Client: A tyrosine, the first of an adjacent pair on a helix, marks the site I am asking about. The target is a mannosyl-glycoprotein endo-beta-N-acetylglucosamidase-like domain-containing protein from Bacillales, possibly just one domain of it, and the binder is a nanobody.

The target sequence is: MNLELTNPSILGPTRLSPEQMNLFVQSVNPHAIELATHYVAFGQYYGIRGDIAFAQALLETNYFRFTGIVQPEQNNYAGIGATGPGNPGAFFQTAEEGVLAHLQHLFAYAATEHLPSDYPLVDPRFHLVQRGSAPTWTALNGKWAVPGTTYGQTILNLYDRISKA

The starting nanobody is: EVQLVESGGGVVQPGGSLRLSCAASGFAVSRNAMYWYRQAAGIERELIASIYSAGITYYVDSVKGRFTISRDNSENTMYLQMNSLRAEDTGLYYCAAYVNLNWWRPEKYWGQGTLVTVSS

Predicted complex (target, then binder):
């Protein structure tokens, strides 16, 4: 009998270390780009579960293999703006900007507070989000991913695997 | 050098209040995630409250509604206001911060702790 998944908030303390997160992804993809430190840093800055956001990035990119429509040179780990083969989504100049954009996009969904200003706003779709409309990971269903009826649950299942590795 | 120094611990009766302070140096409290942890005898440290650069706060269920985390950026100090104290709140209270001295590599820093004893 499986326990029902909890529905954690997007806002909250990051619980996993960069080492644990990198070791997990490297066990699946030995050539994975090392982004866990950036997810922890920006998660801690914005008050977002950077460890779960990392799981979301793994889901979006097939463990940084980029087997879907988003290409690795875009540095787009969250599928921001990607709607199909002819529209692969946003392009970021650096990996750091791509991670920053991912966390800013989550902040737009999860919080109504002003975006803290120590980093520039790099998410080109930040202002298109109804602020605070998705406070939990499962509330991203039908918003981040369309139709995405199990999107948040899939992220949380992957997070659970990372946490147990 | 990064330092965190807790103060304000002491002995208080159940139902009482205390205010803990965490004076920070070597970084700005306004730009870094900061935390209160508590450690009861024989138990691992547990996170009880956090405050982030956006002013967003987090509390574990056992303290929610009784404890308030805050900061004073001009004094570079974080606070924990503890009301309605219970015997199970007894323990050593630590502040902690993730500080990005090397921009992309945050390091966690700890204070030495301040003791809170709730007893009649």
């Amino acid at each position: 009998m499986n326990l029902e998944l909890t529905n954690p908030s997007i806002l909250g303390p990051t619980r996993l270390s960069p080492e644990q997160m990198n070791l997990f992804v490297q066990s699946v993809n030995p050539h994975a780009i090392e982004l866990a430190t950036h997810y922890v840093a920006f998660g801690q800055y914005y008050g977002i579960r950077g460890d779960i956001a990392f799981a979301q990035a793994l889901l979006e990119t097939n463990y940084f293999r980029f087997t879907g429509i988003v290409q690795p040179e875009q540095n787009n780990y969250a599928g921001i703006g990607a709607t199909g083969p002819g529209n692969p989504g946003a392009f970021f100049q650096t990996a750091e900007e791509g991670v920053l954009a991912h966390l800013q996009h989550l902040f737009a969904y999860a919080a109504t507070e002003h975006l803290p200003s120590d980093y520039p706003l790099v998410d080109p779709r930040f202002h298109l989000v109804q602020r605070g409309s998705a406070p939990t990971w499962t509330a991203l269903n039908g918003k981040w991913a369309v139709p995405g009826t199990t999107y948040g649950q899939t992220i949380l299942n992957l997070y659970d695997r990372i946490s147990k590795a | 050098e990064v330092q965190l120094v807790e103060s304000g611990g002491g002995v208080v009766q159940p139902g009482g209040s205390l205010r803990l302070s965490c004076a920070a140096s070597g970084f700005a409290v306004s730009r870094n995630a900061m935390y209160w942890y508590r450690q009861a005898a024989g138990i691992e440290r547990e996170l009880i409250a956090s405050i982030y650069s956006a002013g967003i706060t987090y509390y574990v269920d056992s303290v929610k509604g009784r404890f308030t985390i805050s900061r004073d950026n001009s004094e570079n100090t974080m606070y924990l206001q503890m009301n309605s104290l219970r015997a199970e709140d007894t323990g050593l209270y630590y502040c902690a911060a993730y500080v990005n001295l090397n921009w992309w590599r945050p390091e966690k820093y700890w204070g030495q702790g301040t003791l809170v004893t709730v007893s009649s």

Consultant: Every structure and effect we discuss comes from a predictive model, with no binding measurements behind it. Residues are numbered sequentially along each chain, not by an antibody scheme. Each mutant is compared with the baseline, meaning the best design so far.

Client: The starting nanobody has no reliable placement on the target, so its contacts are unknown. What happens with Y58K in CDR2 and R105Y in CDR3 together?

Consultant: The pair is expected to reduce affinity. This mutant cannot be placed reliably either, so there are no contacts to explain the loss or divide it between the replacements.

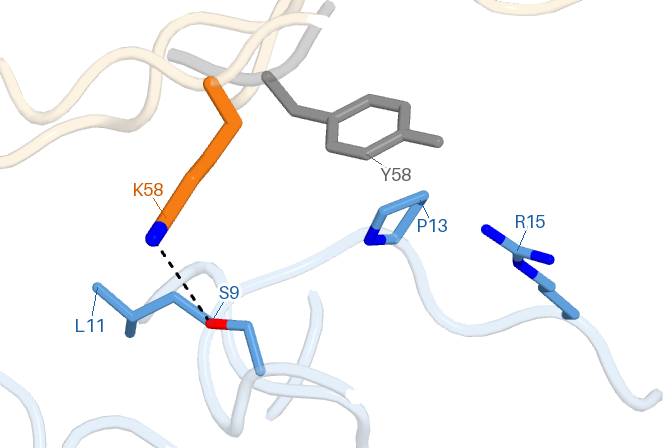
Y58K is shown near target S9, L11, P13 and R15, with the old side chain gray, the new one orange and target residues blue. Dashes in these pictures mark polar contacts in a single prediction; the text follows the consensus of the predictions, so the two can differ.

Client: What about S53D in CDR2, where the serine has no known partner?

Consultant: That is predicted to be harmful, and the starting design stays. The binding mode is still uncertain. A negative charge may be unwelcome here, but no contact shows why.

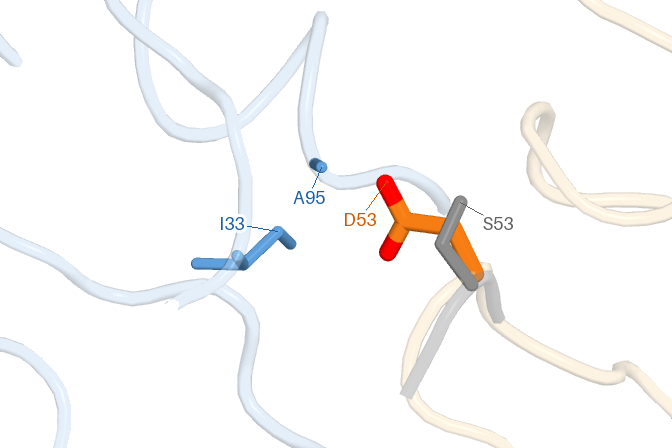
S53D is shown with target I33 and A95, the old binder laid onto the new pose.

Client: And I56R with Y58V, both in CDR2 and likewise without assigned contacts?

Consultant: The modelled interaction gets weaker. The mutant trades a hydrophobic side chain for a charged one and gives up an aromatic ring, but with no dependable pose I cannot say which matters.

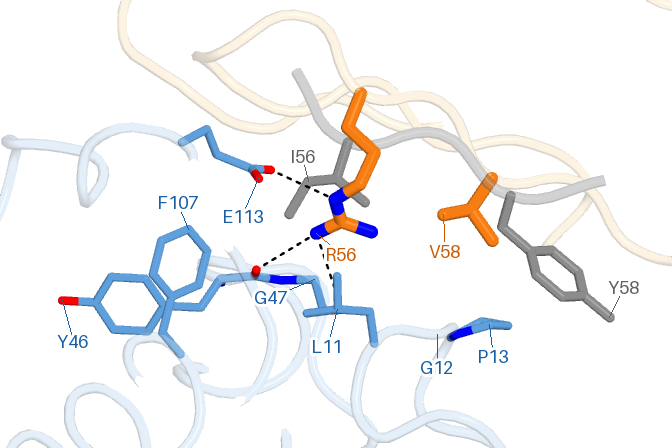
I56R and Y58V are shown with target L11, G12, P13, Y46, G47, F107 and E113.

Client: Suppose the serine in that unplaced CDR2 becomes proline, S53P.

Consultant: That gives a large predicted gain and becomes the baseline. The nanobody now takes a well-defined position, with its P53 against target Y45. Proline restricts the backbone and offers a small nonpolar ring to the tyrosine, so both loop shape and packing may contribute.

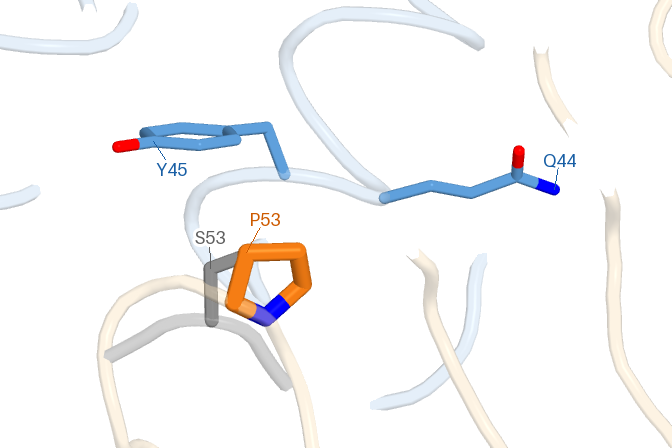
S53P is shown beside target Q44 and Y45.

Client: Next door, binder A54 makes a backbone-to-backbone hydrogen bond with target Y45 and rests against Y46, F107 and P116. What does A54D do?

Consultant: It is expected to reduce affinity sharply, so alanine stays. The complex no longer has a trustworthy arrangement. Aspartate probably pays heavily for shedding water among aromatic rings and a proline, which offer no countercharge.

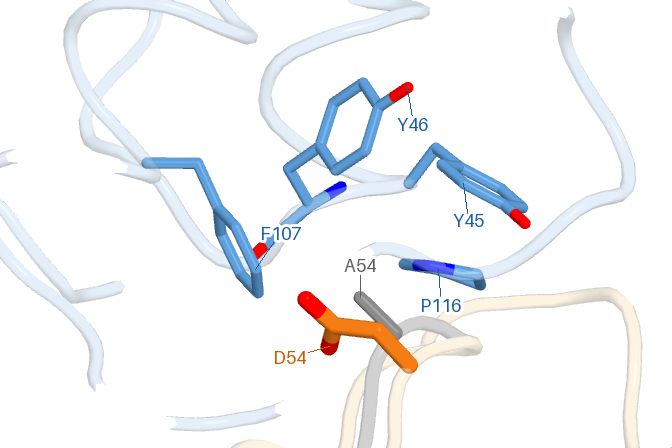
A54D is laid onto the earlier design's pose, with target Y45, Y46, F107 and P116.

Client: In CDR3, Y98 lies against target Q44. How does Y98Q fare?

Consultant: It is a predicted loss. The new glutamine still touches target Q44, so the partner is unchanged. My inference is that a broad, rigid ring covers that residue better than a flexible amide side chain does.

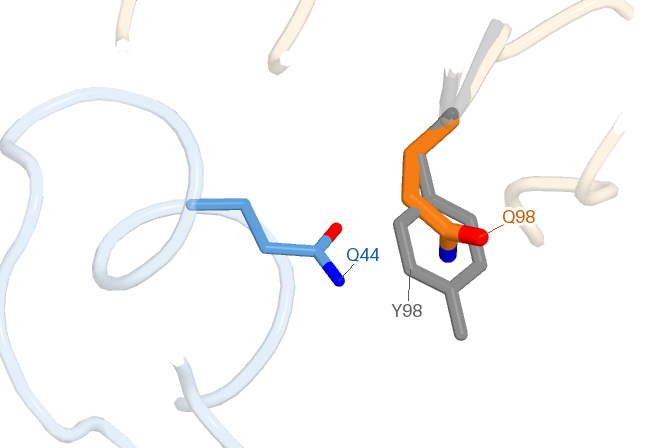
Y98Q is shown with target Q44.

Client: Binder P53 meets target Y45, and binder Y58 meets P13 in a target loop. What if both change, as P53M and Y58M?

Consultant: The modelled interaction gets much weaker, and the pose becomes uncertain. Methionine may be too long or flexible at position 53, or the ring at 58 may be missed. This mutant cannot separate those explanations.

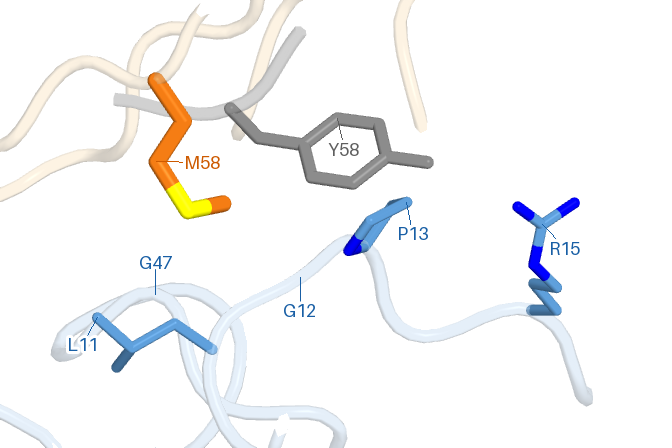
Y58M is shown with target L11, G12, P13, R15 and G47.

Client: Take A54T with Y58L. The alanine has its backbone bond to target Y45 and touches Y46, F107 and P116, while the tyrosine leans on target P13.

Consultant: Together they are predicted to be harmless but no help, so the baseline stays. Binder T54 keeps the packing without the backbone bond, and L58 touches target G12. Elsewhere, binder R31 reaches target D118 and binder Y35 hydrogen-bonds to target Q44, while binder I56 leaves target G47. These changes plausibly cancel out.

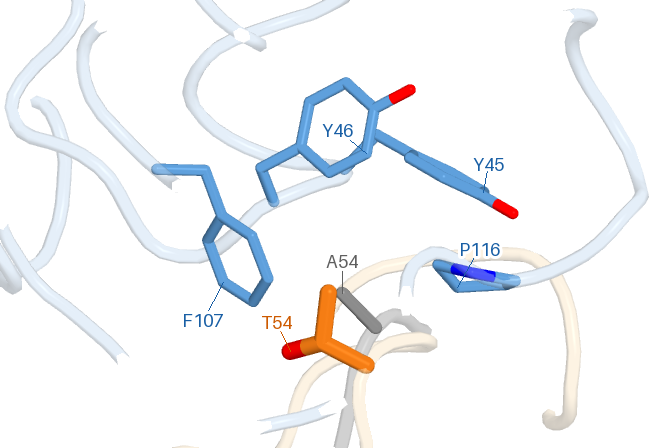
A54T is shown with target Y45, Y46, F107 and P116.

Client: What if Y58L, at that same contact with target P13, comes with Y52I? That CDR2 tyrosine lies across target Q44 and G47.

Consultant: This pairing brings a large predicted loss, with no clear docking arrangement. Since Y58L is tolerated alongside A54T, suspicion falls on Y52I, though it is not isolated. A flat ring may fit over a glycine in a way that branched isoleucine cannot.

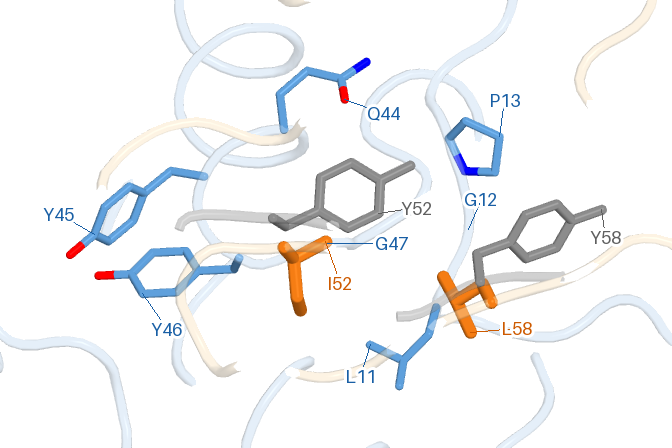
Y52I and Y58L are shown with target L11, G12, P13, Q44, Y45, Y46 and G47.

Client: The baseline still has P53 against target Y45. How about P53V?

Consultant: Valine is expected to enhance affinity, and it is carried forward. It touches target P116 as well as Y45. Binder Y35 and N100 gain hydrogen bonds to target Q44 and Y119 respectively, and binder W104 meets target E96. In exchange, binder A54 loses its bond to target Y45 and its contact with Y46, and binder I56 leaves target G47.

So proline's backbone restraint seems dispensable. A compact nonpolar side chain is the likelier requirement, which also fits the poorer showing of serine, aspartate and the methionine double mutant.

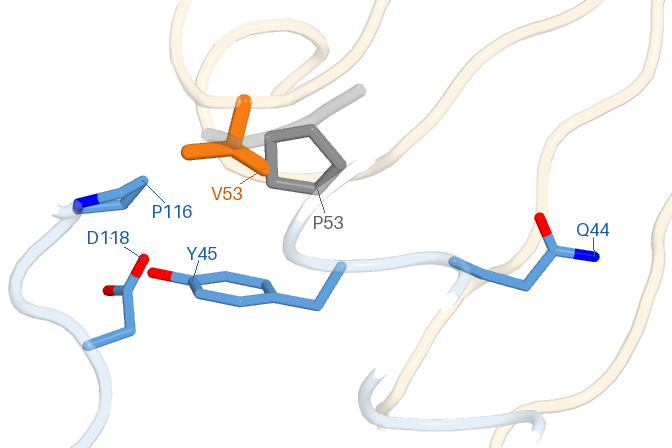
P53V is shown with target Q44, Y45, P116 and D118.

Client: In CDR3, N100 now has that hydrogen bond to target Y119, while N102 has no consistent partner. What do N100I and N102D do together?

Consultant: The modelled interaction gets stronger, and both join the baseline. Binder I100 settles against A41 on the target helix, D102 only grazes target Y119, and binder W103 gains a backbone hydrogen bond to Y119. The mutant may benefit from adding nonpolar contact while that tyrosine keeps a polar partner, but neither replacement can take the credit alone.

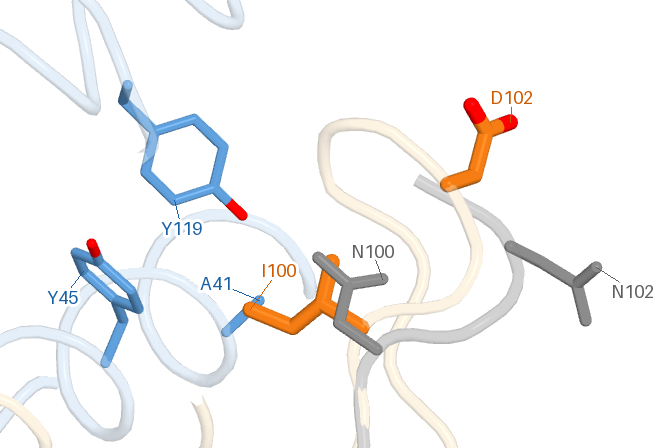
N100I and N102D are shown with target A41, Y45 and Y119.

Client: Binder Y52 covers target Q44 and G47, and binder Y98 now covers target V40 and Q44. What about Y52A with Y98N?

Consultant: They are predicted to be very harmful. Binder A52 merely brushes target Q44 through G47, and N98 makes only glancing contact with target T14 and Q44. The nanobody shifts: its Y35 trades the bond to target Q44 for contact with P13, and its R31 loses both packing and a salt bridge with target D118.

New backbone bonds, from binder V53 to target Q44 and binder A54 to target Y45, do not compensate. The rings probably help seat the nanobody around Q44, though their separate shares are unclear.

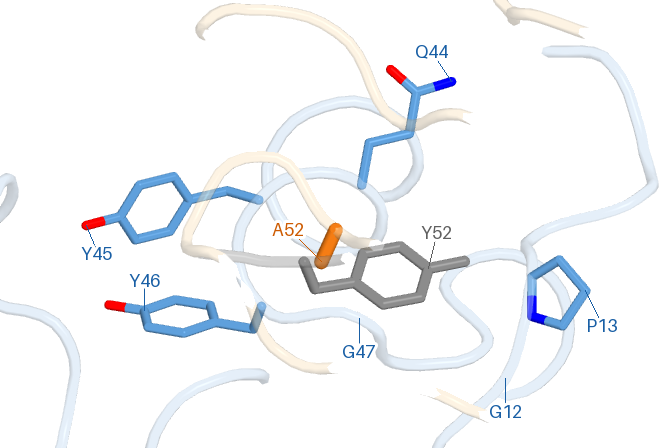
Y52A is shown with target G12, P13, Q44, Y45, Y46 and G47.

Client: In the baseline's CDR1, Y35 hydrogen-bonds to target Q44. What follows from Y35I?

Consultant: Predicted affinity is essentially unchanged, and the baseline keeps tyrosine. Isoleucine makes no lasting contact with the target. The hydrogen bond apparently adds little, perhaps because water serves the glutamine about as well.

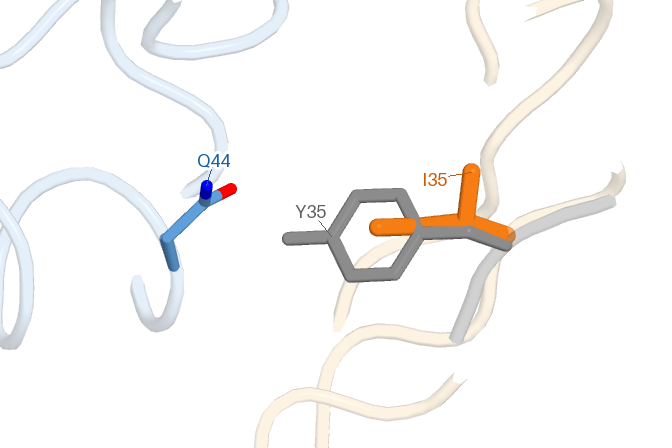
Y35I is shown with target Q44.

Client: Binder A54 now sits against target F107 and P116. How does A54R compare?

Consultant: A large loss is predicted, and the nanobody no longer docks convincingly. Arginine is probably too long and too polar for this spot. Both charges fare badly here, while threonine is tolerated in a double mutant, which suggests a preference for small, uncharged residues.

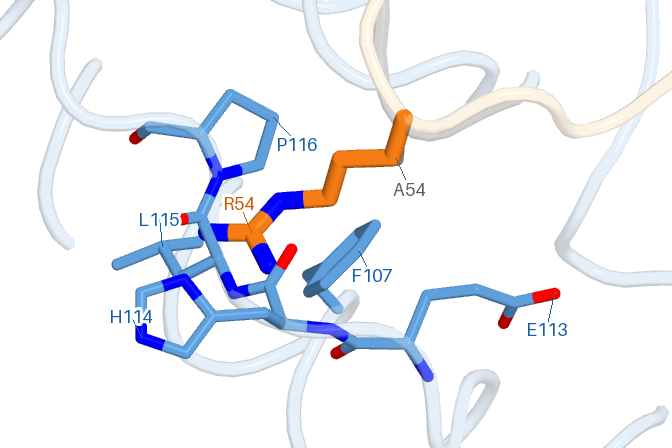
A54R is laid onto the earlier design's pose, with target F107, E113, H114, L115 and P116.

Client: In CDR3, P106 touches T37 and A41 on the target helix. What does P106T do?

Consultant: It is predicted to be helpful and is kept. Threonine retains the contact with target A41 but not T37, and binder R31 stops packing against target D118, although their salt bridge remains. The contacts do not explain the gain. Removing proline might let the loop sit more comfortably.

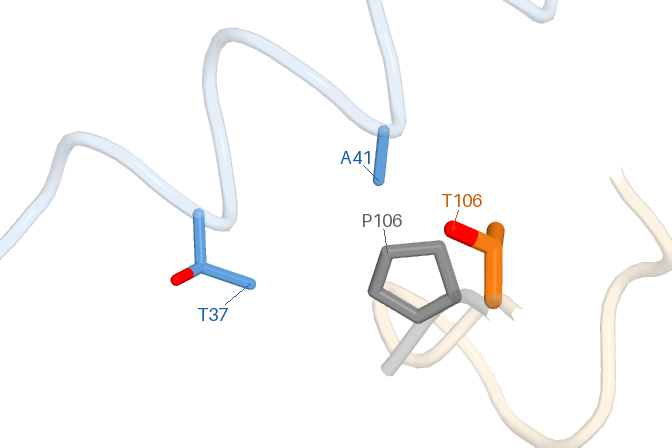
P106T is shown with target T37 and A41.

Client: Which design ranks highest overall?

Consultant: The one carrying S53V, N100I, N102D and P106T relative to the start. Its interface is modelled with confidence, and its predicted interaction is far stronger.

Its sequence is: EVQLVESGGGVVQPGGSLRLSCAASGFAVSRNAMYWYRQAAGIERELIASIYVAGITYYVDSVKGRFTISRDNSENTMYLQMNSLRAEDTGLYYCAAYVILDWWRTEKYWGQGTLVTVSS

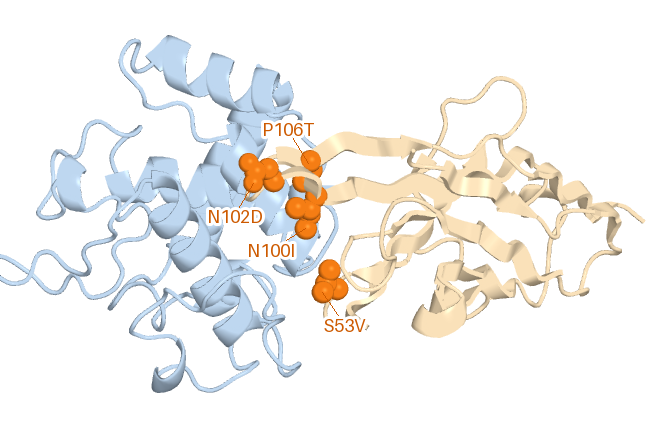
The whole final complex is shown with the target pale blue, the binder pale orange and the side chains that differ from the start as orange spheres.

Client: So what does this target want from a binder?

Consultant: The predictions favor close, largely nonpolar packing around target Q44 and Y45 and the neighboring loops. In CDR2, that means a compact hydrophobic residue at 53, best of all valine, against target Y45 and P116, and a small uncharged one at 54 against target F107 and P116. They also favor keeping binder Y52 and Y98 around target Q44. In CDR3, they prefer threonine over proline at 106, and I100 together with D102, the isoleucine ending up against target Y45.

Other contacts look useful but are never tested alone. Binder W103 lies against target F42, L100 and Y119, and W104 against target T37, H38 and E96. Binder I56 meets target L11, F107 and E113, while Y58 touches target P13 and hydrogen-bonds to R15. The hydrogen bond from binder Y35 appears optional.

The predictions argue against aspartate at 53, either charge at 54, and trading the rings at 52 and 98 for smaller side chains, even when new hydrogen bonds appear elsewhere.